A site that is mostly nonpolar but edged with charge poses a twofold problem: a binder must cover the greasy surface closely without burying polar groups that have no partner. The target here, a winged helix-turn-helix transcriptional regulator from Methanotrichaceae, offered such a site across several helices and an adjoining loop. Every structure and outcome below was computed rather than measured, each effect coming from a comparison of predicted interfaces.

Target sequence: MLMVVGNLAGAGMDLAGRKTCDVSKAMSKLYKNSSKNIARILYEDRTGRGFGDLQAETGLTRNKLNHELISMRNLDLAKLVDGKYYLTWYGALLLENADLCERALAEIDENKLFEPVNPEPVD

Starting binder, a 75-residue minibinder: MSEKRKERIKEKMREIGEKIPPGPPTFEFFEEELINKVLERVPPEEAEEIIEIIKEVLEEVKEEQEKKLKELLNQ

Computed backbone of the complex, before any changes:
Amino acid sequence: MLMVVGNLAGAGMDLAGRKTCDVSKAMSKLYKNSSKNIARILYEDRTGRGFGDLQAETGLTRNKLNHELISMRNLDLAKLVDGKYYLTWYGALLLENADLCERALAEIDENKLFEPVNPEPVD
Amino acid sequence: MSEKRKERIKEKMREIGEKIPPGPPTFEFFEEELINKVLERVPPEEAEEIIEIIKEVLEEVKEEQEKKLKELLNQ
């Protein structure tokens, strides 16, 4: 199937038919807490939030919040409609995936998977 | 590195990797963060070996998921 057409096969198409590099940028932004709090607020209340509400809830400066929202819109994680910001379906999906990655990485820490197996420190 | 430690790493990496949604860039992002954890926590002599294990196991999980998908589509 797909393949899609050969001229698109090497584009790295992936989640939701988007380019791999664009999705990777979006995941990185959500995973590293740059926009994660904003995305979580919009995820938990899908009825939209105005800029002032987001500023009050995040505690970000005006310039920082505006920068994050512009970045999220450029990555199609959020949209602005009639003065309110909304998380897109794509943004919600990627936030959920970022949470799954975070939990998987926490499980690795809990199991101490990469740490050397004993010897125990002897005081 | 002992074979017991290698096998434990392989087994657990497979279990955890199967929980991640298949396909890029989710696997790539997960793999990158894992490599960073290894570099932060493991002496350089062992880090290269563990990173090779991680890449091998995650590629196997990816291939198995793709094979299962192809089998479903061939139904």
């Amino acid at each position: 199937m797909l393949m899609v057409v050969g001229n698109l096969a090497g584009a790295g198409m992936d989640l939701a038919g988007r380019k791999t590099c664009d999705v990777s940028k979006a995941m990185s932004k959500l995973y590293k807490n740059s926009s994660k709090n904003i995305a979580r607020i919009l995820y938990e209340d899908r009825t939209g939030r105005g800029f002032g509400d987001l500023q009050a809830e995040t505690g970000l400066t005006r310039n920082k919040l505006n920068h994050e929202l512009i970045s999220m819109r450029n990555l199609d994680l959020a949209k602005l409609v009639d003065g309110k910001y909304y998380l897109t379906w794509y943004g919600a999906l990627l936030l959920e995936n970022a949470d799954l990655c975070e939990r998987a990485l926490a499980e690795i820490d809990e199991n101490k998977l990469f740490e050397p197996v004993n010897p125990e420190p002897v005081d | 590195m002992s074979e017991k430690r290698k096998e434990r790493i392989k087994e657990k990496m497979r279990e955890i990797g199967e929980k991640i949604p298949p396909g890029p860039p989710t696997f790539e992002f997960f793999e990158e963060e894992l490599i960073n954890k290894v570099l932060e926590r493991v002496p350089p002599e062992e880090a290269e070996e563990i990173i090779e294990i991680i890449k091998e196991v995650l590629e196997e999980v990816k291939e198995e998921q793709e094979k299962k998908l192809k089998e479903l589509l061939n139904q």

In the starting model, the binder's first helix lay along the target's Ala104, Glu107, Ile108 and Leu113. Its second ran from the target's Val23 and Tyr31 to Leu105 and Asp109, and all three binder helices met the target's loop residue Phe114. Each variant was made from, and compared with, the best design so far, called the template. Residues belong to the binder unless assigned to the target.

The first variant, with alanine in place of Arg8 and lysine in place of Ile16, was predicted to impair binding. Arg8 had hydrogen-bonded to the backbone of the target's Asn111, while Ile16 had rested on the target's Ala104, Glu107 and Ile108. No reliable pose emerged, so the lost bond and a charge placed on a largely nonpolar patch both remained possible causes.

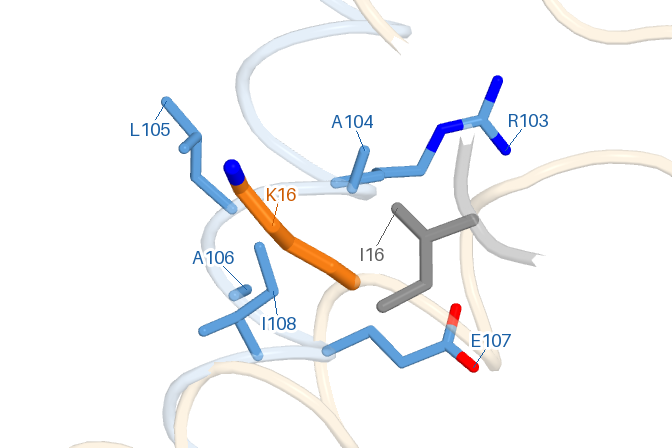
Lysine (orange) in place of Ile16 (gray), with the variant laid onto the earlier design's pose, near the target's Ala104, Glu107 and Ile108 (blue). The close-ups each come from a single predicted structure, whose polar contacts are dashed; a bond that most other predictions lack is treated as absent in the text.

Lysine in place of Pro24 with glutamine in place of Val42 left the modelled interaction essentially unchanged. Position 24 only grazed the target in either form. Gln42 kept valine's packing against the target's Phe114 and added a hydrogen bond to its backbone, without evident net benefit. Neither edit was kept.

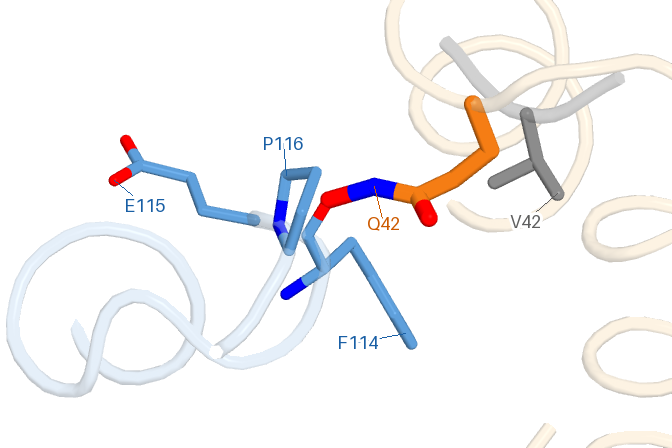
Glutamine in place of Val42, beside the target's Phe114, Glu115 and Pro116.

With phenylalanine in place of Leu34 and tyrosine in place of Val38, the modelled interaction got weaker. Both original side chains, on the second helix, had packed against the target's Phe114, and Leu34 also met the target's Leu105 and Ile108. The variant could not be placed with confidence, perhaps because the rings overfilled this space.

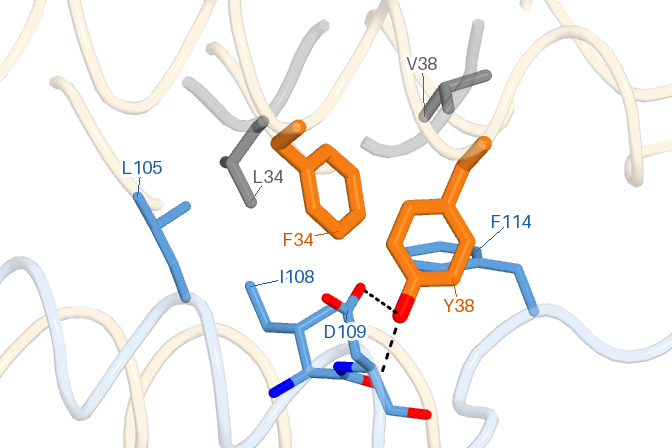
Phenylalanine in place of Leu34 and tyrosine in place of Val38, with the target's Leu105, Ile108 and Phe114.

Serine in place of Glu28, paired with phenylalanine in place of Leu34, was also predicted to impair binding. Again the pose was uncertain. Glu28 had only brushed the target's Thr20, so suspicion fell on the ring at position 34, common to both variants though never tested alone.

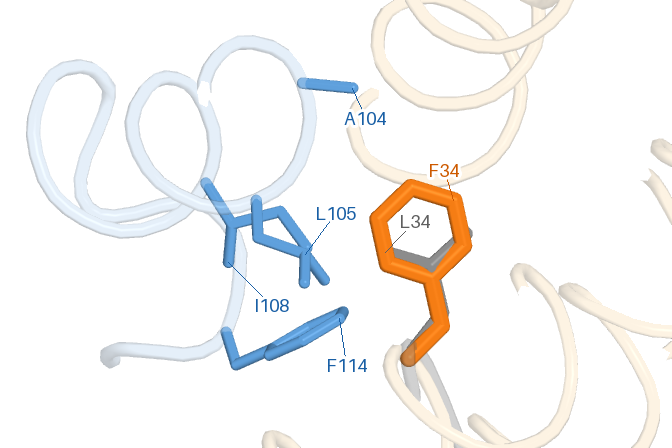
Phenylalanine in place of Leu34, near the target's Leu105, Ile108 and Phe114.

Leucine in place of Lys12 and asparagine in place of Lys19 weakened the modelled interaction. On the first helix, Lys12 had lain against the target's Leu113 and Lys19 had formed a salt bridge with the target's Glu107. Removing positive charge near that acid was a plausible cost, but there was no dependable pose to inspect.

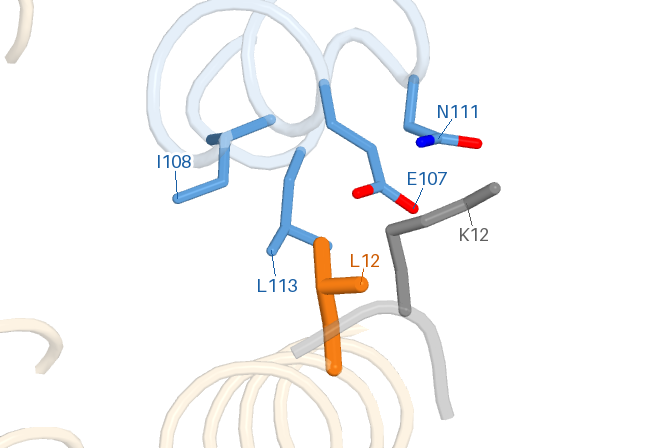
Leucine in place of Lys12, near the target's Glu107, Asn111 and Leu113.

Isoleucine in place of Thr26 together with tyrosine in place of Lys37 was predicted to improve binding. Thr26 had made scant contact, whereas Ile26 packed against the target's Met27 and Asn97. Tyr37 exchanged lysine's salt bridge to the target's Asp109 for a hydrogen bond, retained the target's Leu105 and reached its Ile108 and Phe114. Broader nonpolar coverage probably helped, and both edits entered the template.

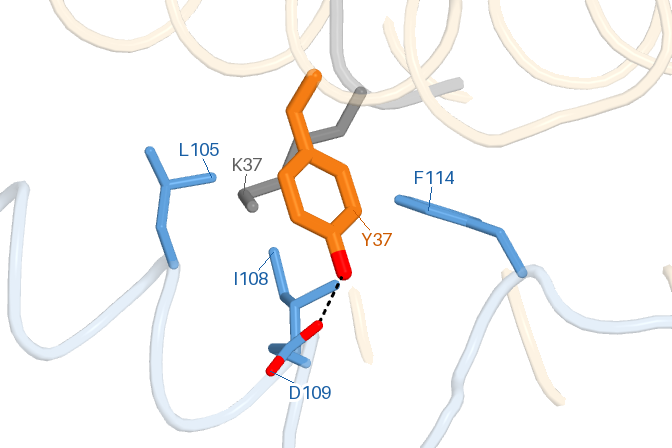
Tyrosine in place of Lys37, with the target's Leu105, Ile108, Asp109 and Phe114.

Alanine in place of Met13, alone, made the modelled interaction weaker. Methionine had extended from the first helix to the target's Leu113 and Phe114, but alanine held no lasting contact, and nearby Ile16 lost touch with the target's Glu107. A methyl group appeared too short to reach the loop.

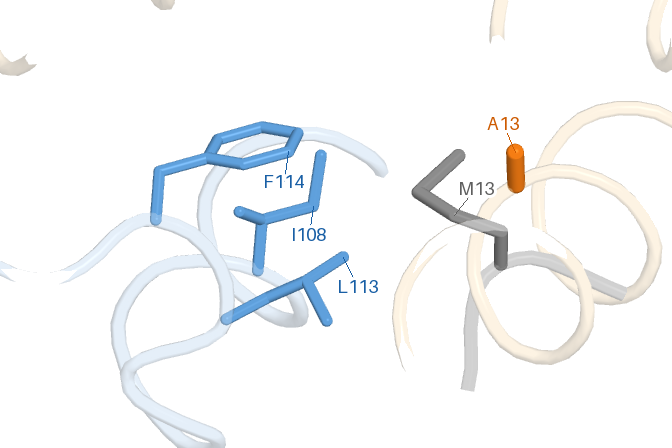
Alanine in place of Met13, near the target's Ile108, Leu113 and Phe114.

Phenylalanine in place of Ile9 was predicted to impair binding severely. Isoleucine had fitted against the target's Leu113 and Phe114, and the variant had no credible pose. Since both side chains are hydrophobic, the ring's size or shape was the likely problem.

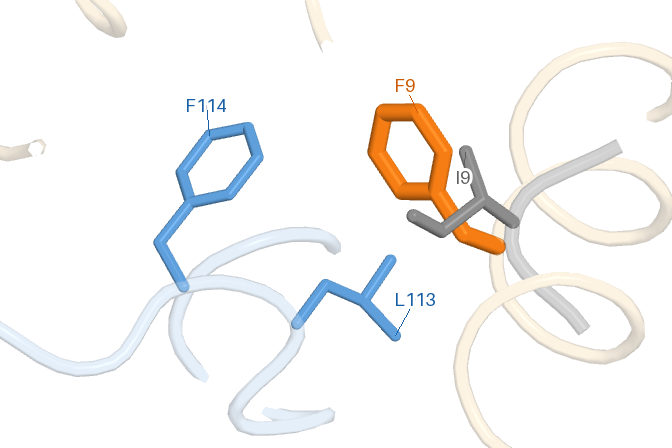
Phenylalanine in place of Ile9, beside the target's Leu113 and Phe114.

The modelled interaction got stronger with arginine in place of Lys19 and glutamine in place of Glu33. Arg19 preserved the salt bridge to the target's Glu107, and Gln33 lay against the target's Tyr31, as glutamate had in the template. These unchanged partners did not explain the gain. Both edits were carried forward.

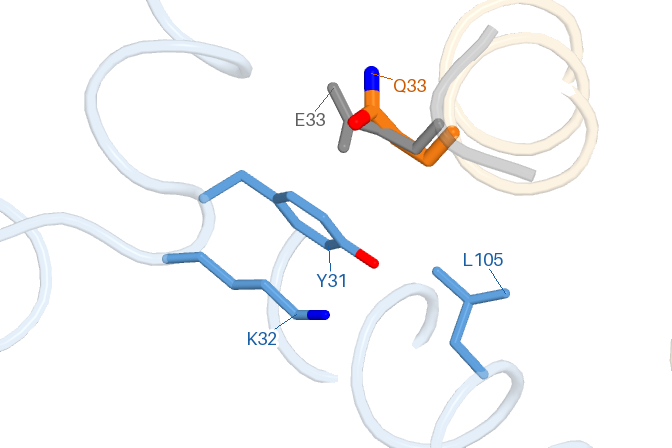
Glutamine in place of Glu33, near the target's Tyr31, Lys32 and Leu105.

A variant bearing serine in place of Pro21 and lysine in place of Ile26 was predicted to impair binding. Pro21, in the loop after the first helix, had covered the target's Leu100, which serine did not. Lys26 hydrogen-bonded to the target's Asn97 but gave up the target's Met27. The new bond apparently did not repay the lost nonpolar packing.

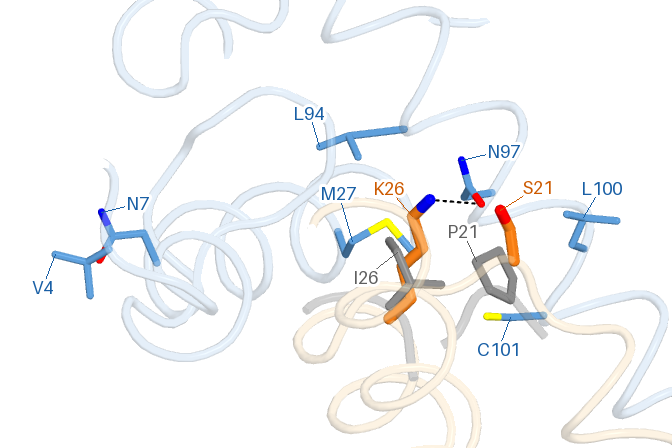
Lysine in place of Ile26 and serine in place of Pro21, with the target's Met27, Asn97 and Leu100.

Valine in place of Phe30 plus leucine in place of Gln33 made the modelled interaction much weaker. Phe30 had packed on the target's Cys101 and Ala104, whereas valine scarcely reached the cysteine. Although Leu33 kept the target's Tyr31 and added its Cys101 and Leu105, this seemingly could not offset the missing ring, and contacts along the first helix shifted too.

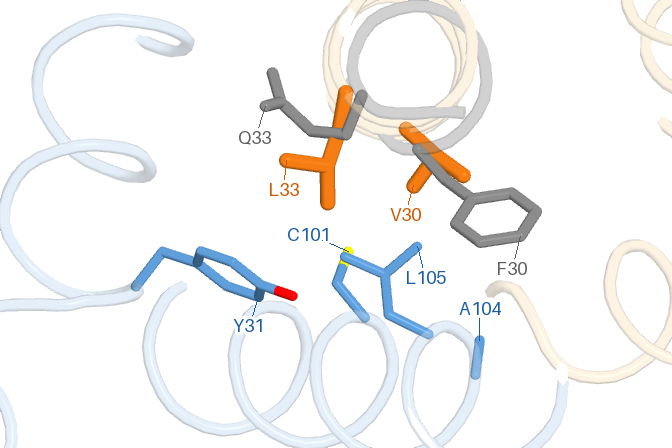
Leucine in place of Gln33 and valine in place of Phe30, with the target's Tyr31, Cys101, Ala104 and Leu105.

On its own, asparagine in place of Ile16 was predicted to impair binding. It retained the target's Ile108 but not its Ala104 or Glu107, and Lys12 lost a salt bridge that it made to that glutamate in the template. Together with the earlier lysine variant, this suggested that position 16 needed a nonpolar side chain.

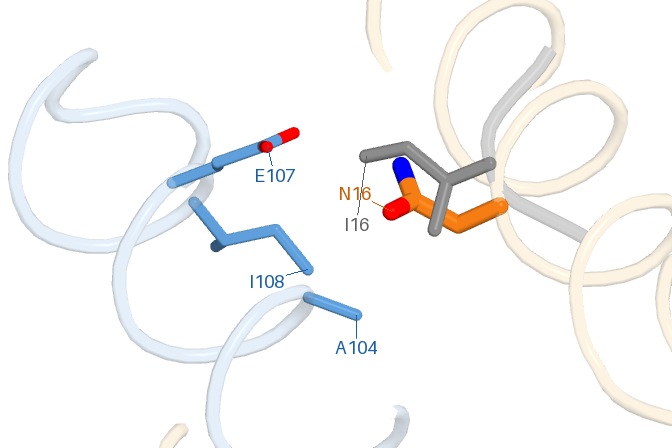
Asparagine in place of Ile16, facing the target's Ala104, Glu107 and Ile108.

Arginine in place of Pro25 and glutamate in place of Phe29 weakened the modelled interaction greatly. Early in the second helix, Pro25 had met the target's Asp14 and Val23, and Phe29 its Met27, Ser28 and Tyr31. No trustworthy pose remained. Charged side chains probably suited these packing positions poorly, though their effects could not be separated.

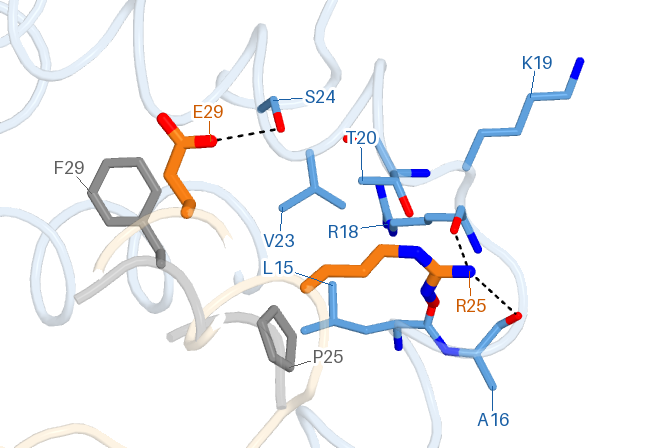
Arginine in place of Pro25 and glutamate in place of Phe29, with the target's Thr20, Val23 and Ser24.

Tryptophan in place of Gly23 was predicted to improve binding. This loop position had made no stable contact, but the indole settled on the target's Ala11 and Gly12, whose small size likely left room for a broad ring. Although Pro25 lost contact with the target's Asp14, the variant became the template.

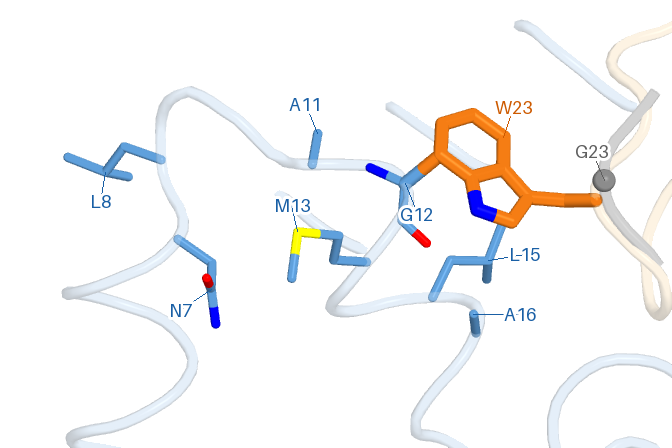
Tryptophan in place of Gly23, with the target's Leu8, Ala11, Gly12 and Leu15.

With glycine in place of Leu34 and lysine in place of Arg41, the modelled interaction became weaker. Glycine gave up the target's Ile108 and Phe114 and barely reached its Leu105, which Tyr37 also lost. Position 41 shed only a marginal contact with the target's Asp109. Given the phenylalanine variants, position 34 seemed to need a side chain of about leucine's size.

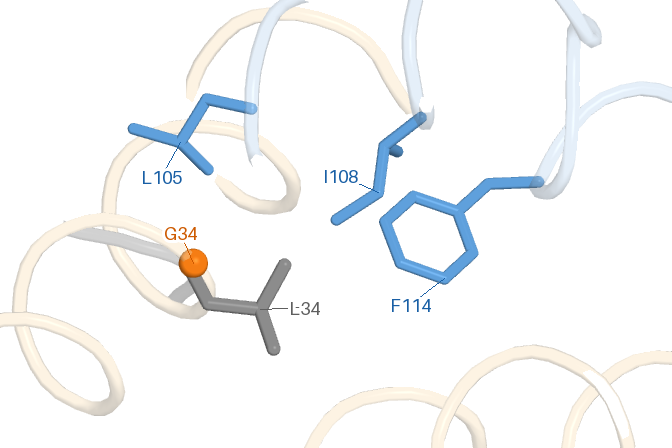
Glycine in place of Leu34, near the target's Leu105, Ile108 and Phe114.

Leucine in place of Met13, combined with leucine in place of Glu66, strengthened the modelled interaction. Leu13 kept the target's Leu113, unlike the earlier alanine, but no longer met its Phe114. Position 66, on the third helix, made no persistent contact before or after. The contacts left the gain unexplained, and both edits joined the template.

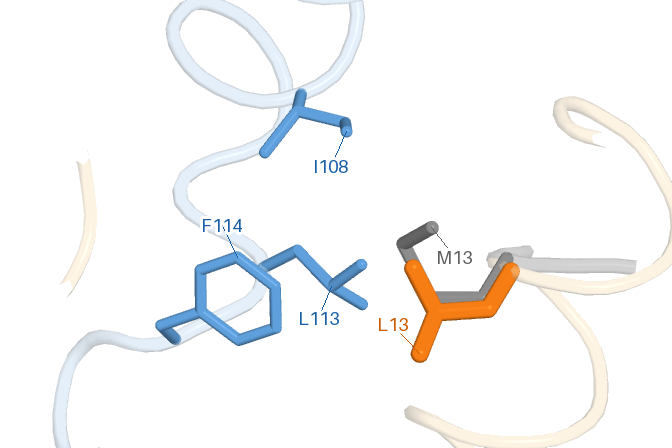
Leucine in place of Met13, beside the target's Ile108, Leu113 and Phe114.

Arginine in place of Lys12 with glycine in place of Trp23 was predicted to impair binding. Arg12 maintained lysine's salt bridge to the target's Glu107 and its packing on the target's Leu113. Glycine abandoned the target's Leu8, Ala11, Gly12 and Leu15, all covered by tryptophan in the template, making the reversal at position 23 the likelier cause.

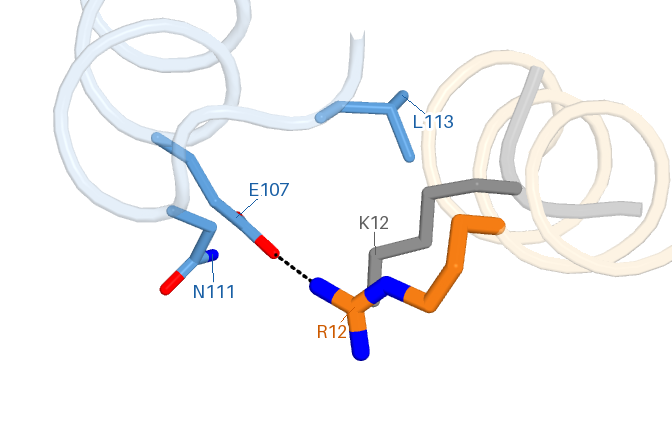
Arginine in place of Lys12, with the target's Glu107, Asn111 and Leu113.

Histidine in place of Lys12 and asparagine in place of Phe29 left the modelled interaction far weaker. His12 traded the salt bridge with the target's Glu107 for a hydrogen bond. Asn29 hydrogen-bonded to the target's Ser24 and Tyr31 and still touched its Met27, but no longer packed on its Ser28 or Tyr31. These bonds appeared to be poor substitutes for the charge, the ring, or both.

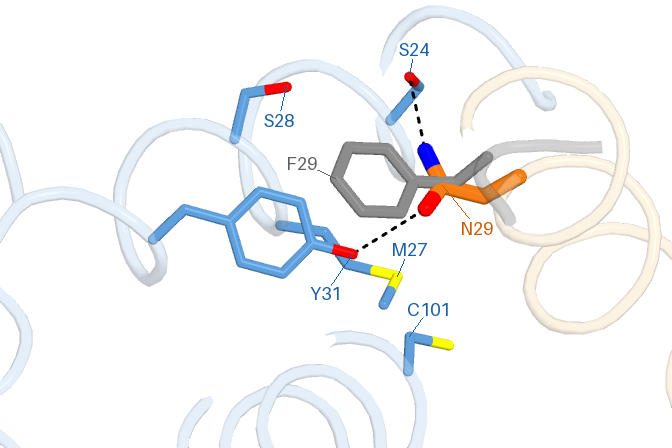
Asparagine in place of Phe29, near the target's Ser24, Met27, Ser28 and Tyr31.

The best design overall carried Leu13, Arg19, Trp23, Ile26, Gln33, Tyr37 and Leu66. Its interface was modelled with confidence, and its predicted binding was far stronger than that of the starting binder.

Final binder: MSEKRKERIKEKLREIGERIPPWPPIFEFFEEQLINYVLERVPPEEAEEIIEIIKEVLEEVKEEQLKKLKELLNQ

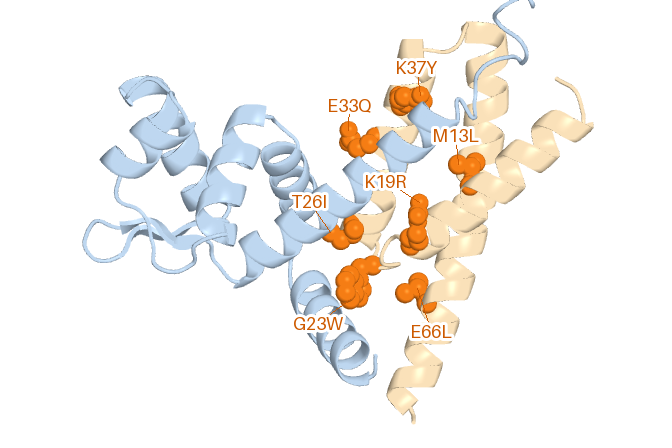
The whole final complex, with the target pale blue, the binder pale orange and the side chains that differ from the start as orange spheres.

For this target, the predictions favored well-fitted nonpolar side chains: Ile9, Leu13 and Leu34 around the target's Leu113 and Phe114, Ile16 over its Ala104 and Ile108, Pro21 on its Leu100, and Ile26 between its Leu15 and Asn97. Rings suited other places, with Trp23 over the target's Ala11 and Gly12, Phe29 against its Met27 and Tyr31, Phe30 on its Cys101 and Ala104, and Tyr37 spanning its Leu105 and Phe114 while hydrogen-bonding to its Asp109. At the edge, the favored designs held positive charges at positions 12 and 19 beside the target's Glu107.

The predictions argued against phenylalanine at 9 or 34, very small side chains at 13, 23, 30 or 34, and polar replacements at 16, 21, 26 or 29. Single edits supported this at 9, 13, 16 and 23, while the rest was inferred from pairs. Trading close packing for extra hydrogen bonds was likewise not favored.